Q: What surface of the target does the binder cover?

A: An exposed strand and the short helix after it, plus nearby arginine-bearing loops. The target is a restriction endonuclease from an unclassified Frondihabitans, possibly just one domain. All structures and binding effects here are computed, not measured.

Q: The target sequence is MAMGDSSNSSSGMQFRSGVVDFLEASGVPVERVKSPGRFKLSEAISEDRPRGDIQGVEGWVINTRARPLNTIAQGDDEAKRDAEHDGAPYAATIWRRPGGKLKDSLVVLDISAFSDLLRRDLERVEL

The starting minibinder is HDYEIEEEGGGGNTISLRQREELVSMDRLARFVYENVRHIVDSLDDVELYDDDDGYYMAQVRVPKSKRKAMRRAFRRVAEDVRRQ

Computed backbone of the complex, before any changes:
């Protein structure tokens, strides 16, 4: 396919949309927002604005990034601040893997969140 | 580059700041923009922020000619605030 109007420069928005599609298909209750990532300044500074690139997942702030992986720490810090702002117990950032398919995307959590999820999964299996 | 300030050609009233999204979150950019433009604009609703789809966040505003220089300076200050964080 020749490079047309859908350039690689829009890859961040395309990646986010793909993650939404993937999570929705997996049964995660993601919400599709009508104007993702576009705000009047009054909205953008509102303390009431829900944080996170992916909405609808109760208890989570989920961000997506389609930029170089050398910024993972910055991304993790931002997701944690967003979760603290919203009072959400979990923060995750979903990173596009260079050269990978969407299903190969990386999920970054801190070890506390991972431990909670693992423990809950093991408890369910034991039932 | 880390940022770019664009003005609409032909004497239009739109001024834009393009800021590399790797350097700042949308939330932080919004705060820097607010702090630097709130005394220049007639309404905060005249200012929009969005993802430009090419690795940049955009802050875009319509202002009358009399305020263009002040707005350019304000957007430069936003970019400096981003760099200093």
């Amino acid at each position: 396919m020749a490079m047309g109007d859908s350039s690689n420069s829009s890859s961040g928005m395309q990646f986010r949309s793909g993650v939404v599609d993937f999570l929705e298909a997996s049964g995660v209750p993601v919400e599709r927002v009508k104007s993702p990532g576009r705000f009047k300044l009054s909205e953008a500074i509102s303390e009431d604005r829900p944080r996170g690139d992916i909405q609808g997942v109760e208890g989570w702030v989920i961000n997506t990034r389609a930029r170089p992986l050398n910024t993972i720490a910055q991304g993790d810090d931002e997701a944690k601040r967003d979760a603290e702002h919203d009072g959400a117990p979990y923060a995750a950032t979903i990173w596009r893997r260079p050269g990978g398919k969407l299903k190969d995307s990386l999920v970054v959590l801190d070890i506390s969140a991972f431990s909670d999820l693992l423990r809950r999964d093991l408890e369910r299996v034991e039932l | 580059h880390d940022y770019e300030i664009e003005e609409e050609g032909g004497g239009g009233n739109t001024i834009s700041l393009r800021q590399r999204e790797e350097l700042v979150s949308m939330d932080r950019l919004a705060r820097f923009v607010y702090e630097n433009v709130r005394h220049i604009v007639d309404s905060l609703d005249d200012v929009e922020l969005y993802d430009d789809d090419d690795g940049y966040y955009m802050a875009q505003v319509r202002v009358p000619k009399s305020k263009r220089k002040a707005m350019r300076r304000a957007f430069r200050r936003v970019a400096e605030d981003v760099r200093r964080q």

Each candidate mutates the parent, the best binder so far. Which is predicted to bind more tightly, the parent or the candidate with R28Y, Y34F and D53N?

A: Neither, so the parent stays. Helix position 28 makes no steady contact, and loop residue N53 settles against target G12. F34 covers target L41 and I45 as tyrosine does, suggesting the hydroxyl is dispensable.

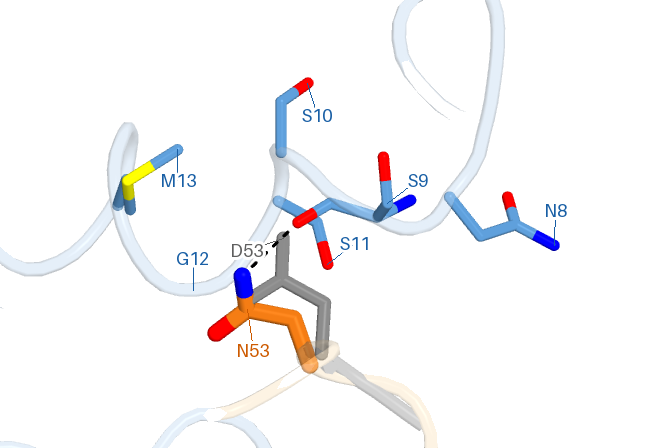
D53N near target S11, G12 and M13, with the old binder laid onto the new pose, the old side chain gray, the new orange and target residues blue. In every panel, a dashed line is a polar contact in that particular model; some don't hold up in repeat predictions, and the text doesn't count them.

Q: Do I15V and L49I increase, decrease or preserve predicted binding?

A: They preserve it, and neither is kept. Position 15 lies off the interface. In the binder's third strand, I49 retains the packing on target L41 and the backbone hydrogen bond to target F39.

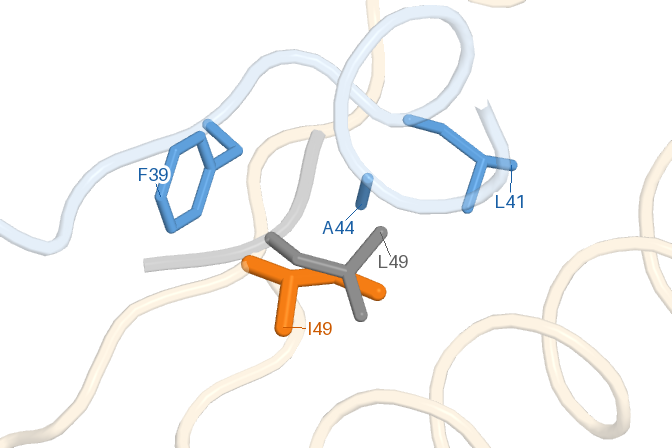
L49I beside target F39, L41 and A44.

Q: Are D27Q and E48D a predicted improvement or regression?

A: Neither, and the parent stands. Neutral Q27, in the first helix, gives up salt bridges to target R49 and R51. The shorter D48 pairs with target K40 but no longer R38. Those lost charge pairs seem to matter little.

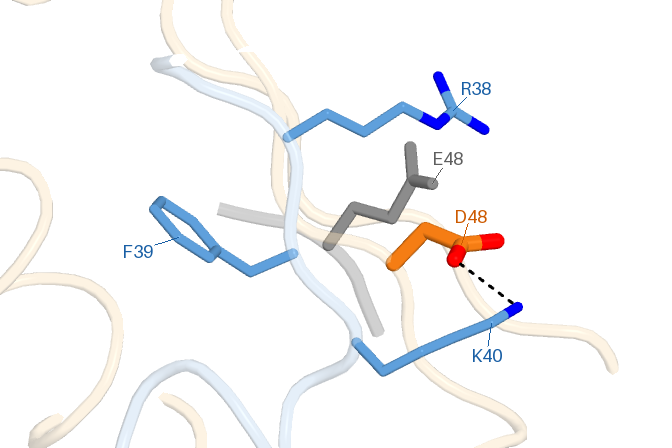
E48D beside target R38 and K40.

Q: Which is predicted to bind better, the parent or M26F with Y50F?

A: The candidate, which becomes the parent. Methionine at helix position 26 has no steady contact, whereas phenylalanine nestles against target F39, A44 and R49. Position 50 rests on target R38 either way. The added burial is the likelier cause, though neither mutation appears alone.

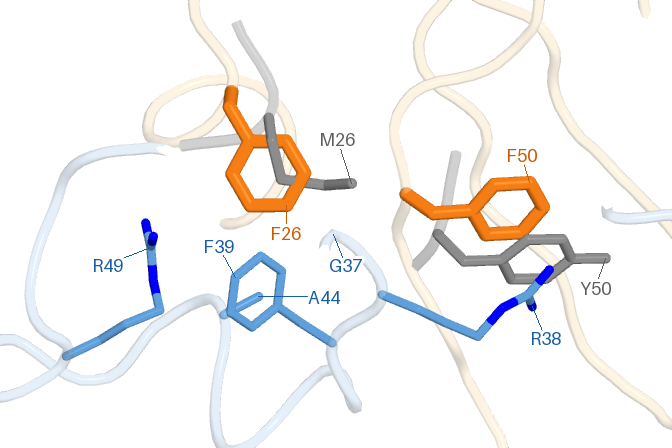
M26F and Y50F with target R38, F39, A44 and R49.

Q: How would you classify the predicted effect of V47G and E48D?

A: A large decrease, so both are dropped. The candidate has no reliable pose to inspect. In the parent, V47 touches target L41 and bonds to its backbone. Since E48D is tolerated earlier, suspicion falls on glycine, which removes a hydrophobic side chain and loosens the approach to the strand.

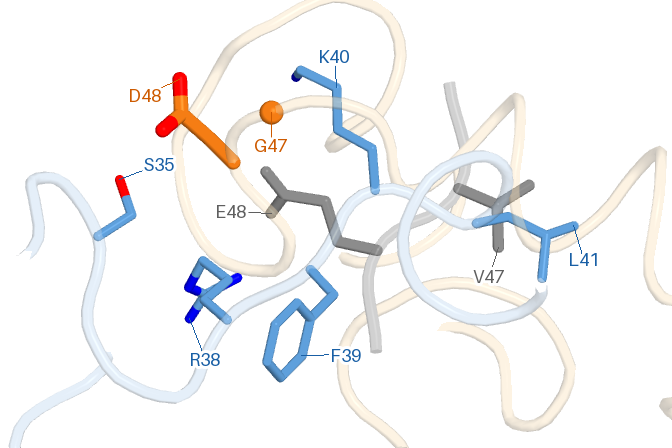
V47G and E48D near target R38, K40 and L41, with the variant laid onto the parent's pose.

Q: Are V33L, L49I and D54A expected to be a step forward or back?

A: Back, and they are discarded. L33 still meets target L41, but neighboring Y34 loses that contact, and I49 shifts its packing to target F39. Loop position 54 loses only a faint contact. The larger leucine may crowd the helix around target L41.

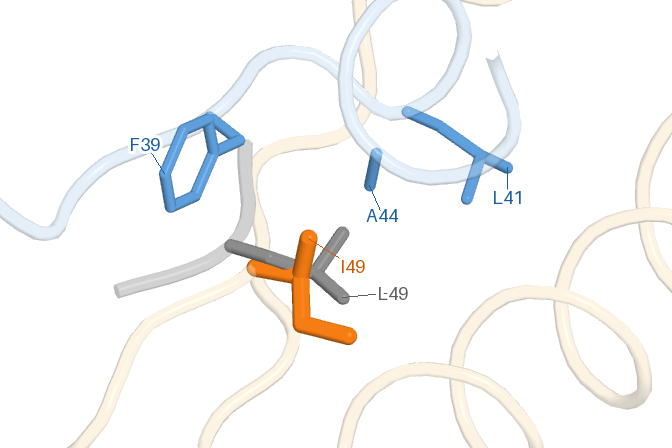
L49I among target F39, L41 and A44.

Q: Compare the parent with A30N, R31V and V33L, all in the first helix. Which is predicted to hold tighter?

A: The parent, which stays. N30 puts a polar group against target A44, and V31 loses a glancing contact with target I45. Binder Y34 again leaves target L41. That repetition casts suspicion on V33L without isolating it.

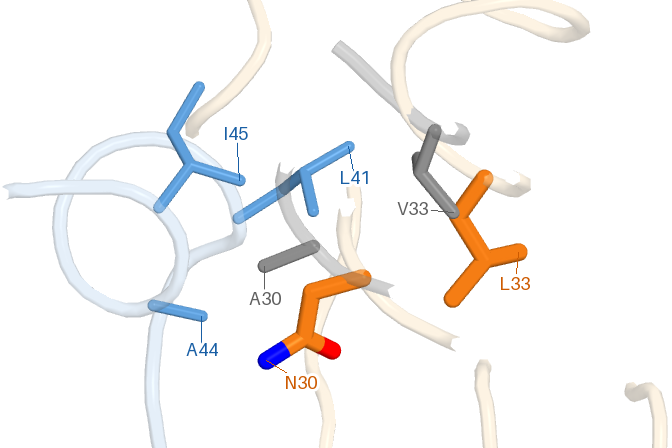
A30N and V33L facing target L41, A44 and I45.

Q: Does predicted binding rise, fall or hold with E21A, E22D and L49I?

A: It rises, and all three carry forward. Loop positions 21 and 22 give up a salt bridge to target R67 and a hydrogen bond to target Q74, while I49 keeps its backbone pairing. In another loop, binder D51 gains a backbone bond to target G37 and a salt bridge to R67, and binder D52 pairs with target R38. Removing a competing acid may let this loop settle, but the credit is shared.

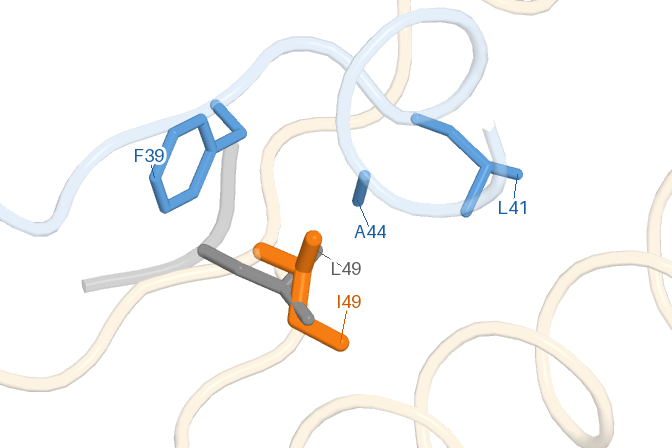
L49I next to target F39, L41 and A44.

Q: Do D53Y and Y57R improve or worsen predicted binding?

A: They worsen it and are not kept. Y53 touches target M13 and R16 but forfeits the aspartate's salt bridge to target R67. R57, in the fourth strand, pairs with target E78 yet sits near the positive R65 and R67. Binder D51 and D52 also lose their salt bridges, suggesting this basic patch favors acidic partners.

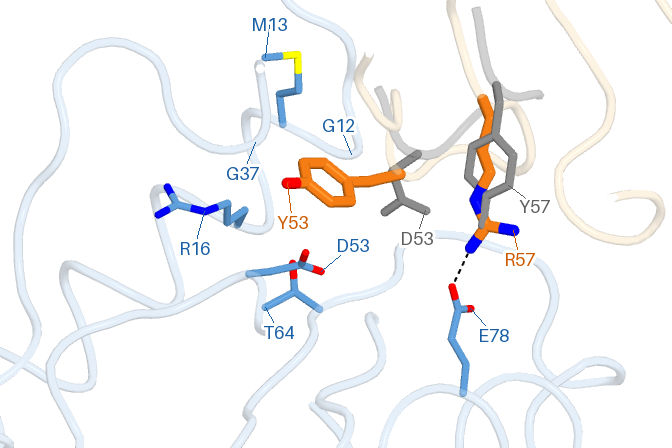
D53Y and Y57R with target G12, M13, R16 and E78.

Q: Which has the higher predicted affinity, the parent or I15V with F50Y and D52N?

A: The parent, so nothing carries forward. V15 makes no contact, and Y50 still rests on target R38. N52 loses the aspartate's hold on target S9 and R38, and binder D51 loses its backbone bond to target G37. A disturbed loop could explain the decline, though the restored hydroxyl may contribute.

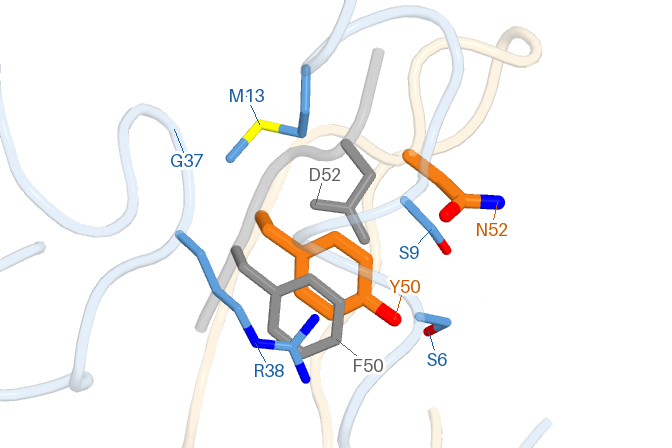
F50Y and D52N near target S9, G37 and R38.

Q: How do you classify predicted binding with E7V and F50L?

A: Increased, making this the new parent. Position 7, in the first strand, is away from the target. L50 lies against target R38, so that contact needs no aromatic ring. Binder F26 regains a contact with target A44 lost along the way, while binder D51 loses its bridge to target R67. These contacts do not clearly explain the gain.

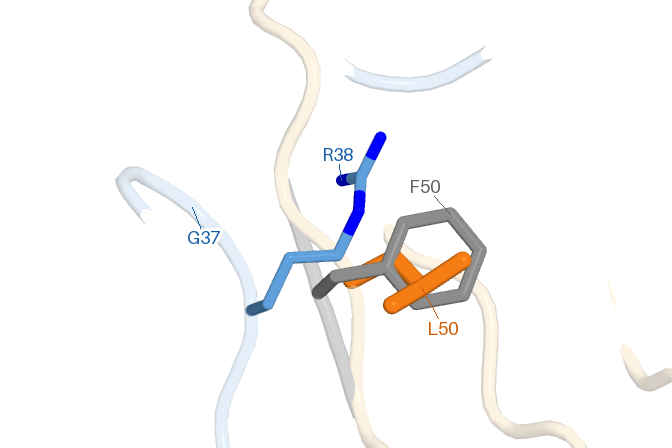
F50L beside target G37 and R38.

Q: Are I15V, D52V and D81E a predicted advance or setback?

A: Neither, so the parent remains. Positions 15 and 81 are off the interface. V52 trades the salt bridge with target R38 for nonpolar contact with target M13. That may compensate in a way asparagine does not, and it suggests the charge is optional here.

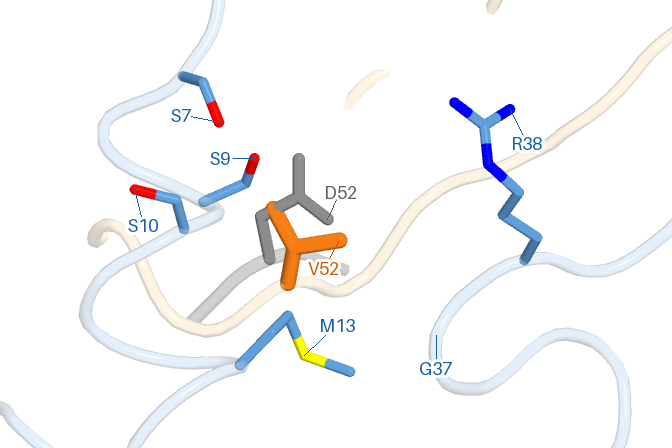
D52V near target M13 and R38.

Q: Which is predicted to bind more tightly, the parent or A21Y with Y34L and L44N?

A: The parent, by far, and it stays. Y21 leans on target R67, and L34 still reaches target L41 and I45. Loop residue N44 keeps target L41 but loses S42. A smaller side chain at 34 and a polar one at 44 plausibly weaken the hydrophobic cover, though bulk at 21 may also hurt.

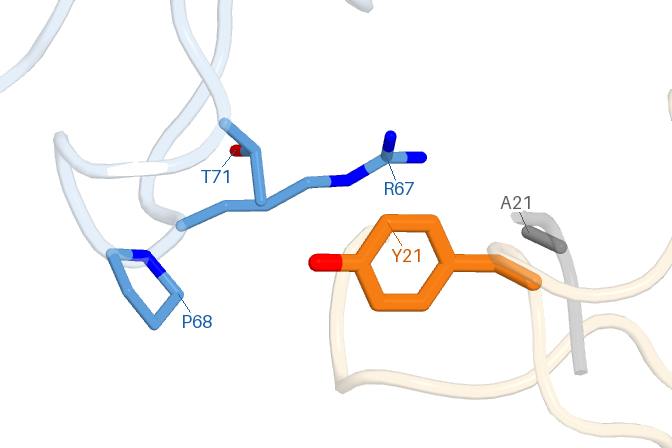
A21Y near target R67, P68 and T71.

Q: Is predicted binding increased, decreased or unchanged by A21W and A30F?

A: Sharply decreased, and both are dropped. W21 only grazes the target. F30 reaches target F39 and A44, but binder F26 loses target A44 and R49, and binder I49 loses target L41. A ring replacing the small alanine probably displaces its neighbors.

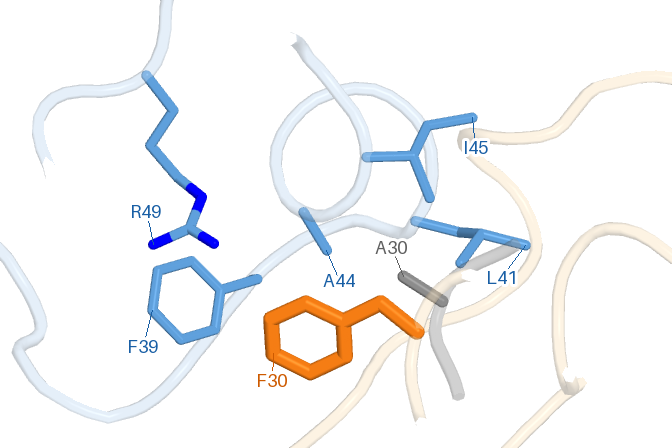
A30F among target F39, L41, A44 and R49.

Q: Do F26S and L44I make a predicted improvement or regression?

A: A large regression, so neither is kept. I44 touches target L41 and S42 as leucine does, but little S26 loses all the ring's contacts. The pose shifts, and binder D53 leaves target G12, R65 and A66. This fits a role for F26 as an anchor, although isoleucine's branching could contribute.

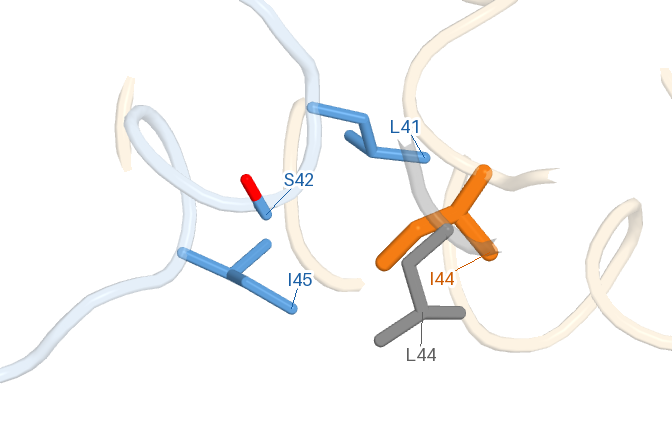
L44I beside target L41, S42 and I45.

Q: Which does the prediction prefer, the parent or L44F with E48D?

A: They look equivalent, and the parent stays. F44 keeps a hydrophobic surface on target L41. D48 gains a salt bridge to target K40, while binder D45 loses its hydrogen bond to target S42, so gains and losses may cancel.

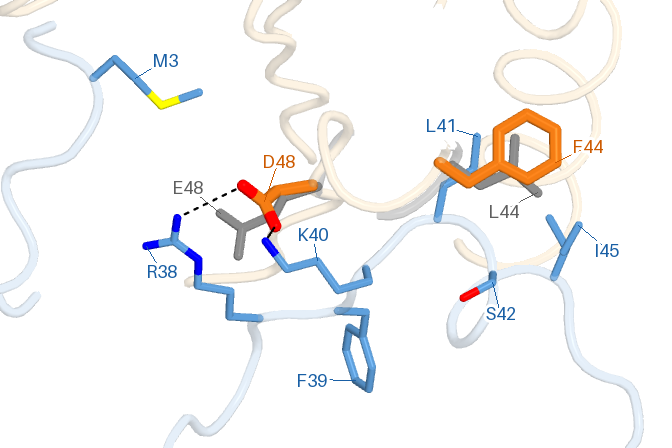
L44F and E48D near target K40, L41 and S42.

Q: Which design is best overall?

A: The current parent, carrying E7V, E21A, E22D, M26F, L49I and Y50L, is predicted to bind far better than the start. Its sequence is HDYEIEVEGGGGNTISLRQRADLVSFDRLARFVYENVRHIVDSLDDVEILDDDDGYYMAQVRVPKSKRKAMRRAFRRVAEDVRRQ

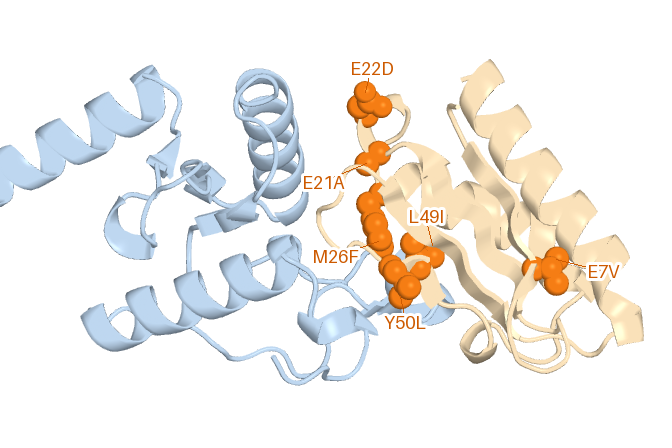
The final complex, with the target pale blue, the binder pale orange and side chains that differ from the start as orange spheres.

Q: What does this target want from a binder?

A: The predictions favor hydrophobic cover around target F39, L41, A44 and I45. The binder's helix supplies phenylalanine at 26, a small alanine at 30, valine at 33 and an aromatic at 34, joined by leucine or phenylalanine at loop position 44.

They also favor backbone pairing from binder V47, I49 and D51 to target L41, F39 and G37, with leucine at 50 against target R38. An acidic loop at binder 51 to 53 suits the nearby arginines, although individual salt bridges, including those from binder 27, 48 and 52, appear replaceable.

The changes to avoid, each seen only alongside others, are glycine at binder 47, serine at 26, larger residues at 30 or 33, asparagine at 44 or 52, bulky rings at 21 or 53, and positive charge facing target R65 and R67.